Designing a nanobody against a Streptomyces DinB superfamily protein

Target, a DinB superfamily protein from Streptomyces, or possibly one domain of it: MDTTTLALAYEKLLAAAESVTDDSPLPDADRAQVDWVLAHVALSDRALAGAARQVLAGEPARIDNAPAMSKTAIASLLASTTHEERTEMVRRNAMELLGLLERTPDAGVGAAVQARLVDRGGNEVFDDVLMWGDVIRMRAEEHIPGHAANLASRVRNTGRT

Starting nanobody: QVQLVESGGGVVQPGRSLRLSCAASGFTVSTYIMGWYRQAPGKQRELVAYIDASRGTTRYADSVKGRFTISRDNSKNTMYLQMNSLKPEDTAVYYCARLSMNGDSLIYWGQGTQVTVSS

Folding the sequences together gives this model.
């Protein structure tokens, strides 16, 4: 499957993440959002890599975003990692997902995926079938670019001196 | 800015039909997964129907299969829900939705339109 747009989206996200460190003078609210985004993306890429392996293997594929939206799972990750470590997790997990997608035949675009989606409040908003190509396109064109823009806006404020 | 505006709700007798419209702005409806949800008083919001982006494949909740039809008109950037053979249990606020996964939100919601089926 073509990964060009998704790879560029991750490059922008990682560039924004790498422009700051744990020592950068971010307001608490901006720091919290930067931390949440990196933890959330690292966990959601892990879930998508699981589904990508199932699609590549011709197996029934499933996505559940609840672990990547879990307050407990995110808090545990933040407590055990630094900003640099989380940034590296995002890079590794994105590289794994991209590698799996590159190995997936173009016919994999039409693979059915059972998807359960919860919002930040833990409320289920979708539990049905999606086409794998739609999932990847939404991640490439909307999900990762949205997180990249959010990060970039928050870290840019620290560079205003 | 993404906006979804529902219209076409009202009060109708059982067995009648209504057509809901969802006018979209800020995006192209054919490039996103679009759906109709409903919420009856005291109930949780439930998925009624959706149409996928890639193939335009439609899916329906079992309770509305054969009675409701989701469609889109790309020239008007509008999604529709044709509701035939309406029953009192179809009484709800109906919401247009776009599945997004944009950073902070999984779904963009419209404001809702009331459908009341009563004699």
């Amino acid at each position: 499957m073509d990964t060009t747009t998704l790879a560029l989206a991750y490059e922008k996200l990682l560039a924004a993440a790498e422009s700051v460190t744990d020592d950068s003078p971010l307001p608490d609210a901006d720091r919290a959002q930067v931390d949440w985004v990196l933890a959330h993306v690292a966990l959601s890429d892990r879930a998508l890599a699981g589904a990508a392996r199932q699609v590549l293997a011709g197996e029934p594929a499933r996505i559940d975003n609840a672990p990547a939206m879990s307050k407990t799972a995110i808090a545990s990750l933040l407590a055990s990692t630094t900003h640099e470590e989380r940034t590296e997790m995002v890079r590794r997990n994105a590289m794994e997902l991209l590698g799996l997608l590159e190995r997936t035949p173009d016919a994999g675009v039409g693979a059915a995926v059972q998807a359960r989606l919860v919002d930040r409040g833990g409320n289920e908003v979708f539990d049905d079938v999606l086409m794998w190509g739609d999932v990847i396109r939404m991640r490439a064109e909307e999900h990762i670019p949205g997180h990249a823009a959010n990060l970039a806006s928050r870290v840019r404020n620290t560079g205003r001196t | 800015q993404v906006q979804l505006v529902e219209s076409g709700g009202g009060v109708v007798q059982p067995g009648r039909s209504l057509r809901l419209s969802c006018a979209a702005s800020g995006f192209t409806v054919s490039t996103y997964i679009m759906g109709w949800y409903r919420q009856a008083p005291g109930k949780q919001r439930e998925l009624v129907a959706y149409i996928d982006a890639s193939r335009g494949t439609t899916r329906y909740a079992d309770s509305v299969k054969g009675r409701f039809t989701i469609s889109r008109d790309n020239s008007k950037n509008t999604m529709y829900l044709q509701m035939n053979s309406l029953k009192p249990e179809d009484t709800a606020v109906y919401y247009c939705a776009r599945l997004s996964m944009n950073g902070d939100s999984l779904i963009y919601w419209g404001q809702g339109t009331q459908v009341t089926v009563s004699s």

The site combined target strands bearing hydrophobic L117, V125, F126 and L130 with a helical surface carrying D134, R137, M138, E141 and E142. The binder met it with its three variable loops, CDR1 to CDR3, and part of its framework. Numbering is sequential along each chain, not an antibody scheme, and residues below are the binder's unless marked as the target's. All structures and binding outcomes described here were computed, not measured.

Trial 1, G103A, ranked about level with the starting design, which remained the running best. In CDR3, glycine had only grazed target H147. Alanine rested against target G146 and H147 and made a backbone hydrogen bond to target R120, but these extra contacts brought no clear benefit.

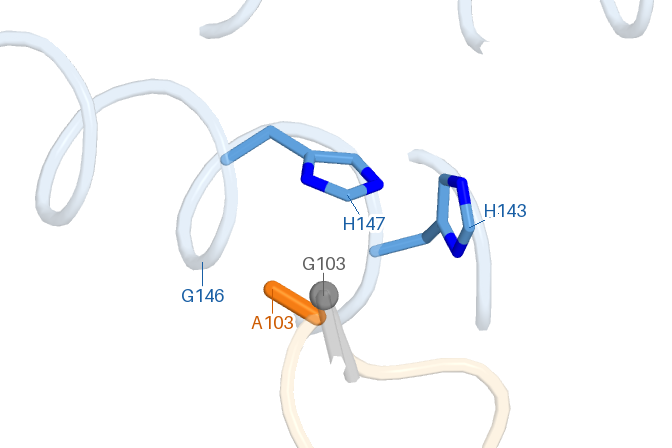
G103A near target H143, G146 and H147, with the old side chain gray, the new orange and target residues blue. Dashes in these pictures mark polar contacts in a single prediction; a bond that most other predictions lack is treated as absent in the text.

Trial 2, D52N+L99K+L106H, ranked far worse. CDR2's D52 had sat near target D134, while the CDR3 leucines both touched target L117. No reliable pose emerged. Putting polar groups against a hydrophobic patch may have outweighed any relief from removing one of two neighboring acids.

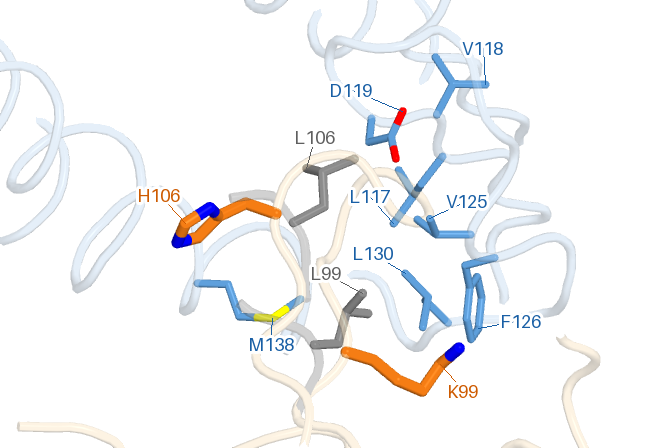
L106H and L99K, laid onto the earlier pose, near target L117, V125 and F126.

In trial 3, L99F, the modelled interface improved. Phenylalanine kept leucine's contact with target L117 and also reached target F126, suggesting that the larger ring filled this hydrophobic patch better. Y32 gained a hydrogen bond to target E142 as S100 lost one. L99F was carried forward.

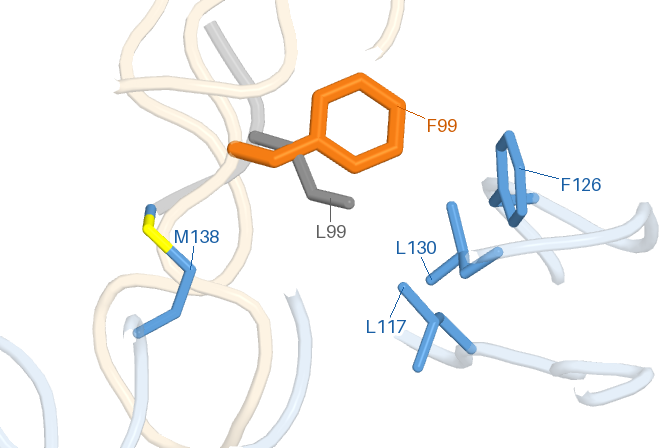
L99F beside target L117, F126, L130 and M138.

Trial 4, T31S+Y32R+N102Y, gave a better predicted binder and the new running best. In CDR1, position 31 lost its backbone hydrogen bond to target R137. Arginine at 32 exchanged a hydrogen bond to target E142 for salt bridges with target E141 and E142, despite lying near the target's positive R137. In CDR3, asparagine had only brushed target H143, whereas tyrosine lay against target H143, G146 and H147. Charge pairing and broader packing could both have helped, but neither was isolated.

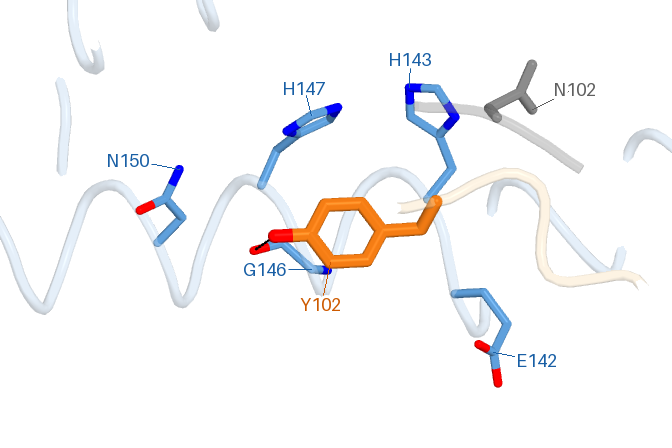
N102Y near target H143, G146 and H147, with the old binder laid onto the new pose.

Trial 5, Y102K, left the ranking essentially unchanged, and tyrosine stayed. Lysine touched target E142 and G146, giving up the ring's histidine contacts and its hydrogen bond to the target G146 backbone. S100 regained its bond to target E142. An aromatic ring therefore seemed dispensable here.

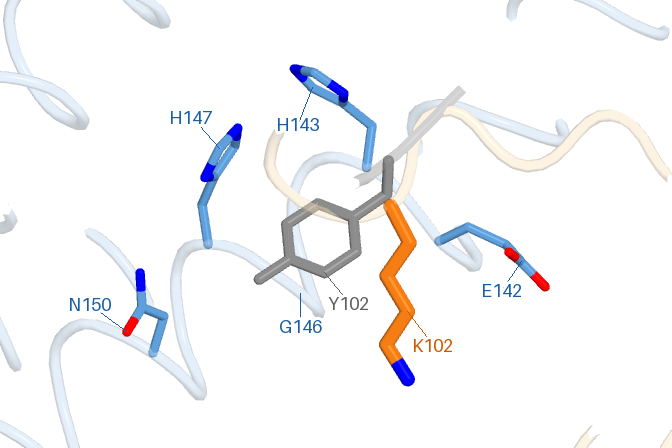
Y102K near target E142, H143, G146 and H147.

With trial 6, S54E+F99I, the modelled interface deteriorated sharply. In CDR2, serine's hydrogen bonds to target D134 gave way to a glutamate close to that acid, albeit salt-bridged to target R137. Isoleucine still touched target F126. Lost bonds and repulsion were plausible causes, though removing the ring may also have mattered.

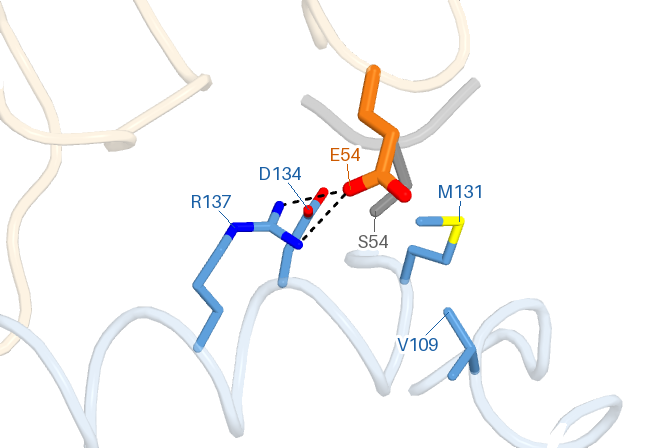
S54E beside target M131, D134 and R137.

Trial 7, S30A+Y50L+R98N, produced a much poorer predicted binder that could not be placed confidently. S30 had made no steady contact. However, Y50 in CDR2 had hydrogen-bonded to target D128 and the target V129 backbone, and R98 in CDR3 had paired with target E142. Losing the hydroxyl, the charge or both probably hurt.

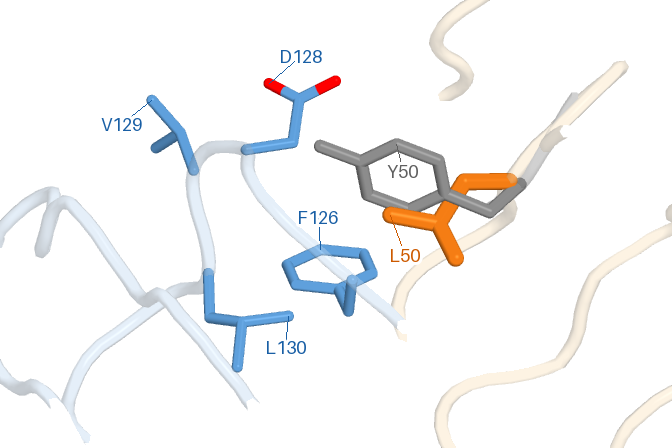
Y50L near target F126, D128 and V129.

Trial 8, R32G+R55E, ranked far below the running best. Glycine gave up the salt bridges to target E141 and E142, and position 55 in CDR2 lost its contact with target M131. Both replacements made the binder less positive, which likely suited this acid-rich surface poorly.

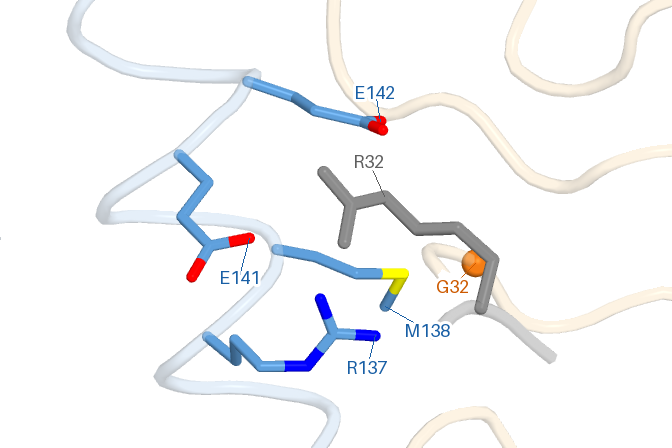
R32G near target R137, E141 and E142.

Trial 9, R32E+R59L, also ranked far worse, leaving no dependable pose. R59 in CDR2 had touched target V129. At 32, glutamate would be expected to repel the target acids that arginine had paired with, although its effect could not be separated from that of R59L.

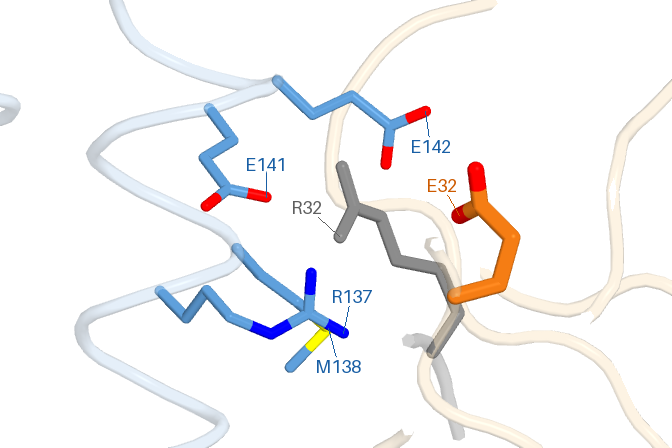
R32E beside target R137, M138, E141 and E142.

Trial 10, A53H+M101N+L106V, was a far poorer predicted binder. A53 had made a backbone hydrogen bond to target D134, M101 had nestled against target L117 and M138, and L106 had touched target D119. Without a trustworthy new pose, crowding at 53 and lost hydrophobic contact at 101 remained only possibilities.

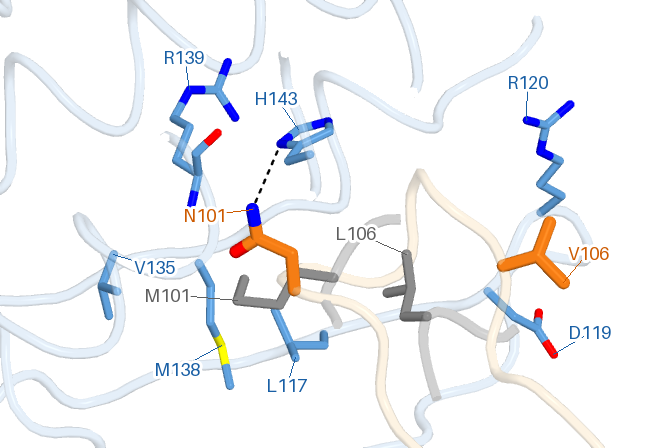
M101N and L106V near target L117, D119, M138 and H143.

In trial 11, A53Y+S54D, the modelled interface deteriorated greatly. Tyrosine lay against target D134 and R137 and bonded to the target M138 backbone, while aspartate merely skimmed target R137. Both positions lost their hydrogen bonds to target D134, and Y50 lost its bond to target D128. The new contacts apparently could not compensate.

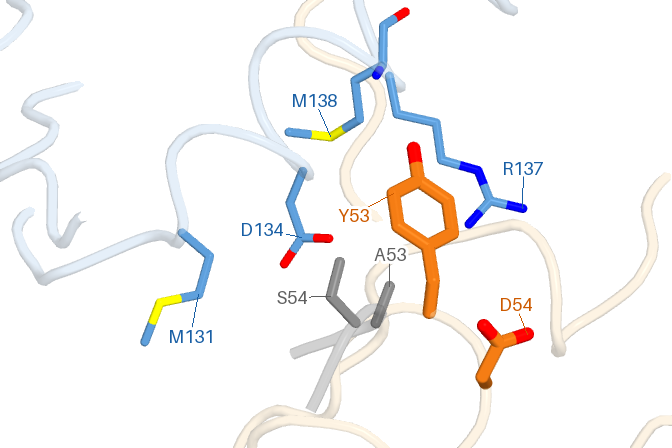
A53Y and S54D near target D134, R137 and M138.

Trial 12, I33F, ranked far worse. This CDR1 isoleucine had fitted against target L130, D134 and M138. Phenylalanine lost the contact with target D134, and A53 and S54 lost their backbone bonds to it. The bulkier ring seemed to disturb the neighboring loop.

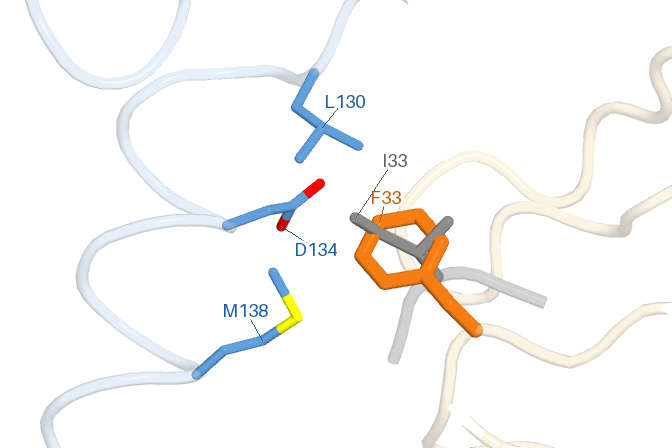
I33F beside target L130, D134 and M138.

Trial 13, D52L+F99Y, ranked worse. Leucine removed the like-charge pairing with target D134 and touched target F126, while tyrosine kept target F126 and added target V125. Meanwhile I33 lost contact with target D134 and M138, so gains on the strands may have come at the helix's expense.

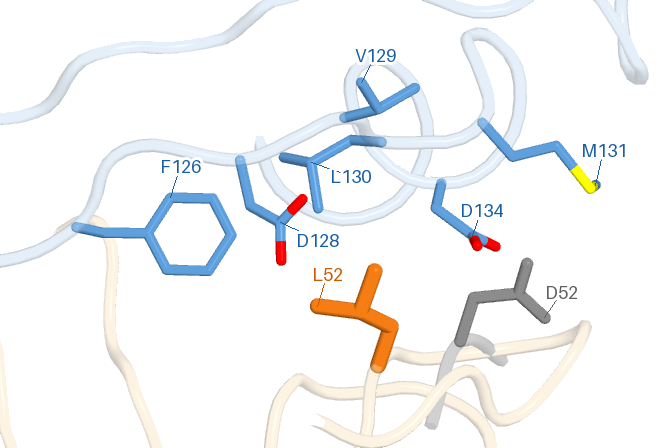
D52L near target F126, M131 and D134.

Trial 14, D52Y, made a much poorer predicted binder. Tyrosine replaced the apparent repulsion with a hydrogen bond to target D134 and added another to the target M131 backbone. But the pose shifted, and framework Y37 lost its bond to the target V125 backbone. Accommodating the ring probably compromised the wider fit.

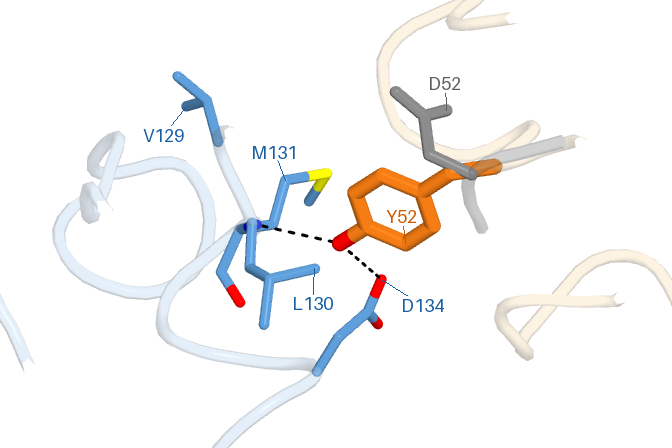
D52Y near target L130, M131 and D134, with the old binder laid onto the new pose.

Trial 15, A53K+S54Y+R59F, ranked far worse and yielded no reliable pose. A53 and S54 had bonded to target D134, and R59 had touched target V129. Larger side chains may have prevented CDR2's close approach.

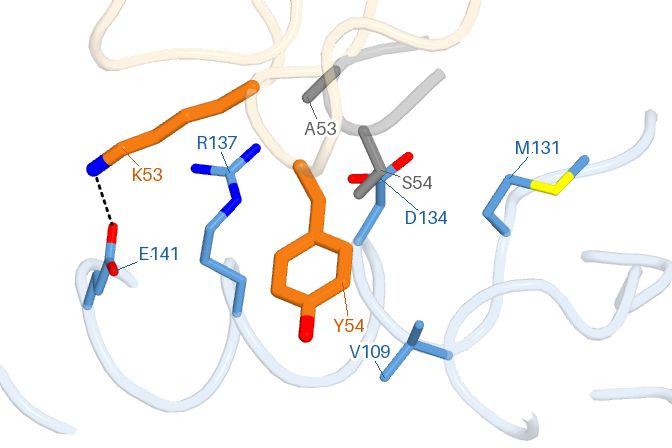
S54Y and A53K near target M131, D134 and R137.

With trial 16, I33V+L106V, the modelled interface improved, and both replacements were kept. V33 retained target L130 and D134 but released target M138, which R32 now touched. V106 met target L117 and V118 as well as target D119, and M101 reached target I63 and N65. Smaller side chains may have let the loops settle closer, though neither replacement was tested alone. L106V had also appeared in trial 10, showing how much the accompanying replacements could matter.

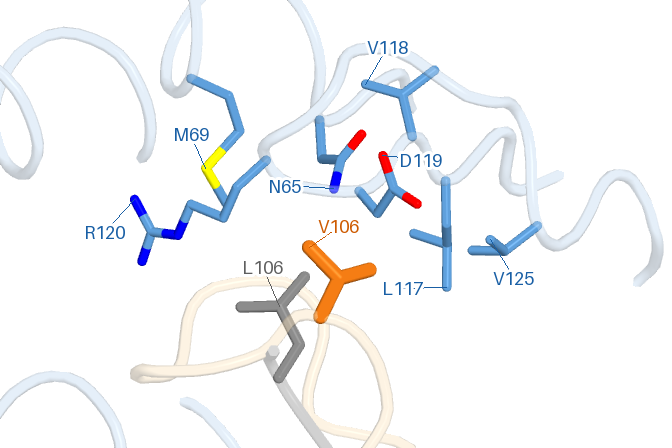
L106V near target L117, V118 and D119.

The overall best design, T31S+Y32R+I33V+L99F+N102Y+L106V, ranked far better than the start: QVQLVESGGGVVQPGRSLRLSCAASGFTVSSRVMGWYRQAPGKQRELVAYIDASRGTTRYADSVKGRFTISRDNSKNTMYLQMNSLKPEDTAVYYCARFSMYGDSVIYWGQGTQVTVSS

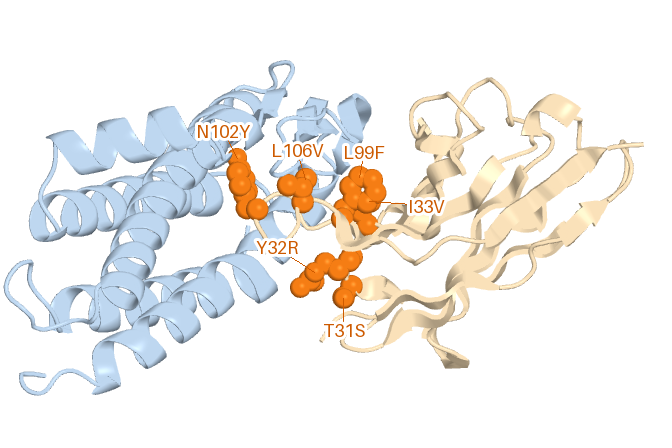
The whole final complex, target pale blue and binder pale orange, with side chains that differ from the start as orange spheres.

Against this target, the predictions favored hydrophobic cover for the strands, supplied by L47, F99, M101, V106 and I107. Phenylalanine at 99 was the only gain isolated by a single replacement. Y37 and Y50 added hydrogen bonds to the strand backbone, while arginines at 32 and 98 supplied positive charge opposite the target's E141 and E142 patch. Position 102 accepted tyrosine or lysine.

The predictions also favored compact residues around target D134: valine or isoleucine at 33, with D52, A53 and S54 left intact. They argued directly against the aromatic replacements at 33 and 52. Less certainly, because replacements came together, they argued against bulk at 53, acids at 32, 54 or 55, and strongly polar residues at CDR3's hydrophobic positions.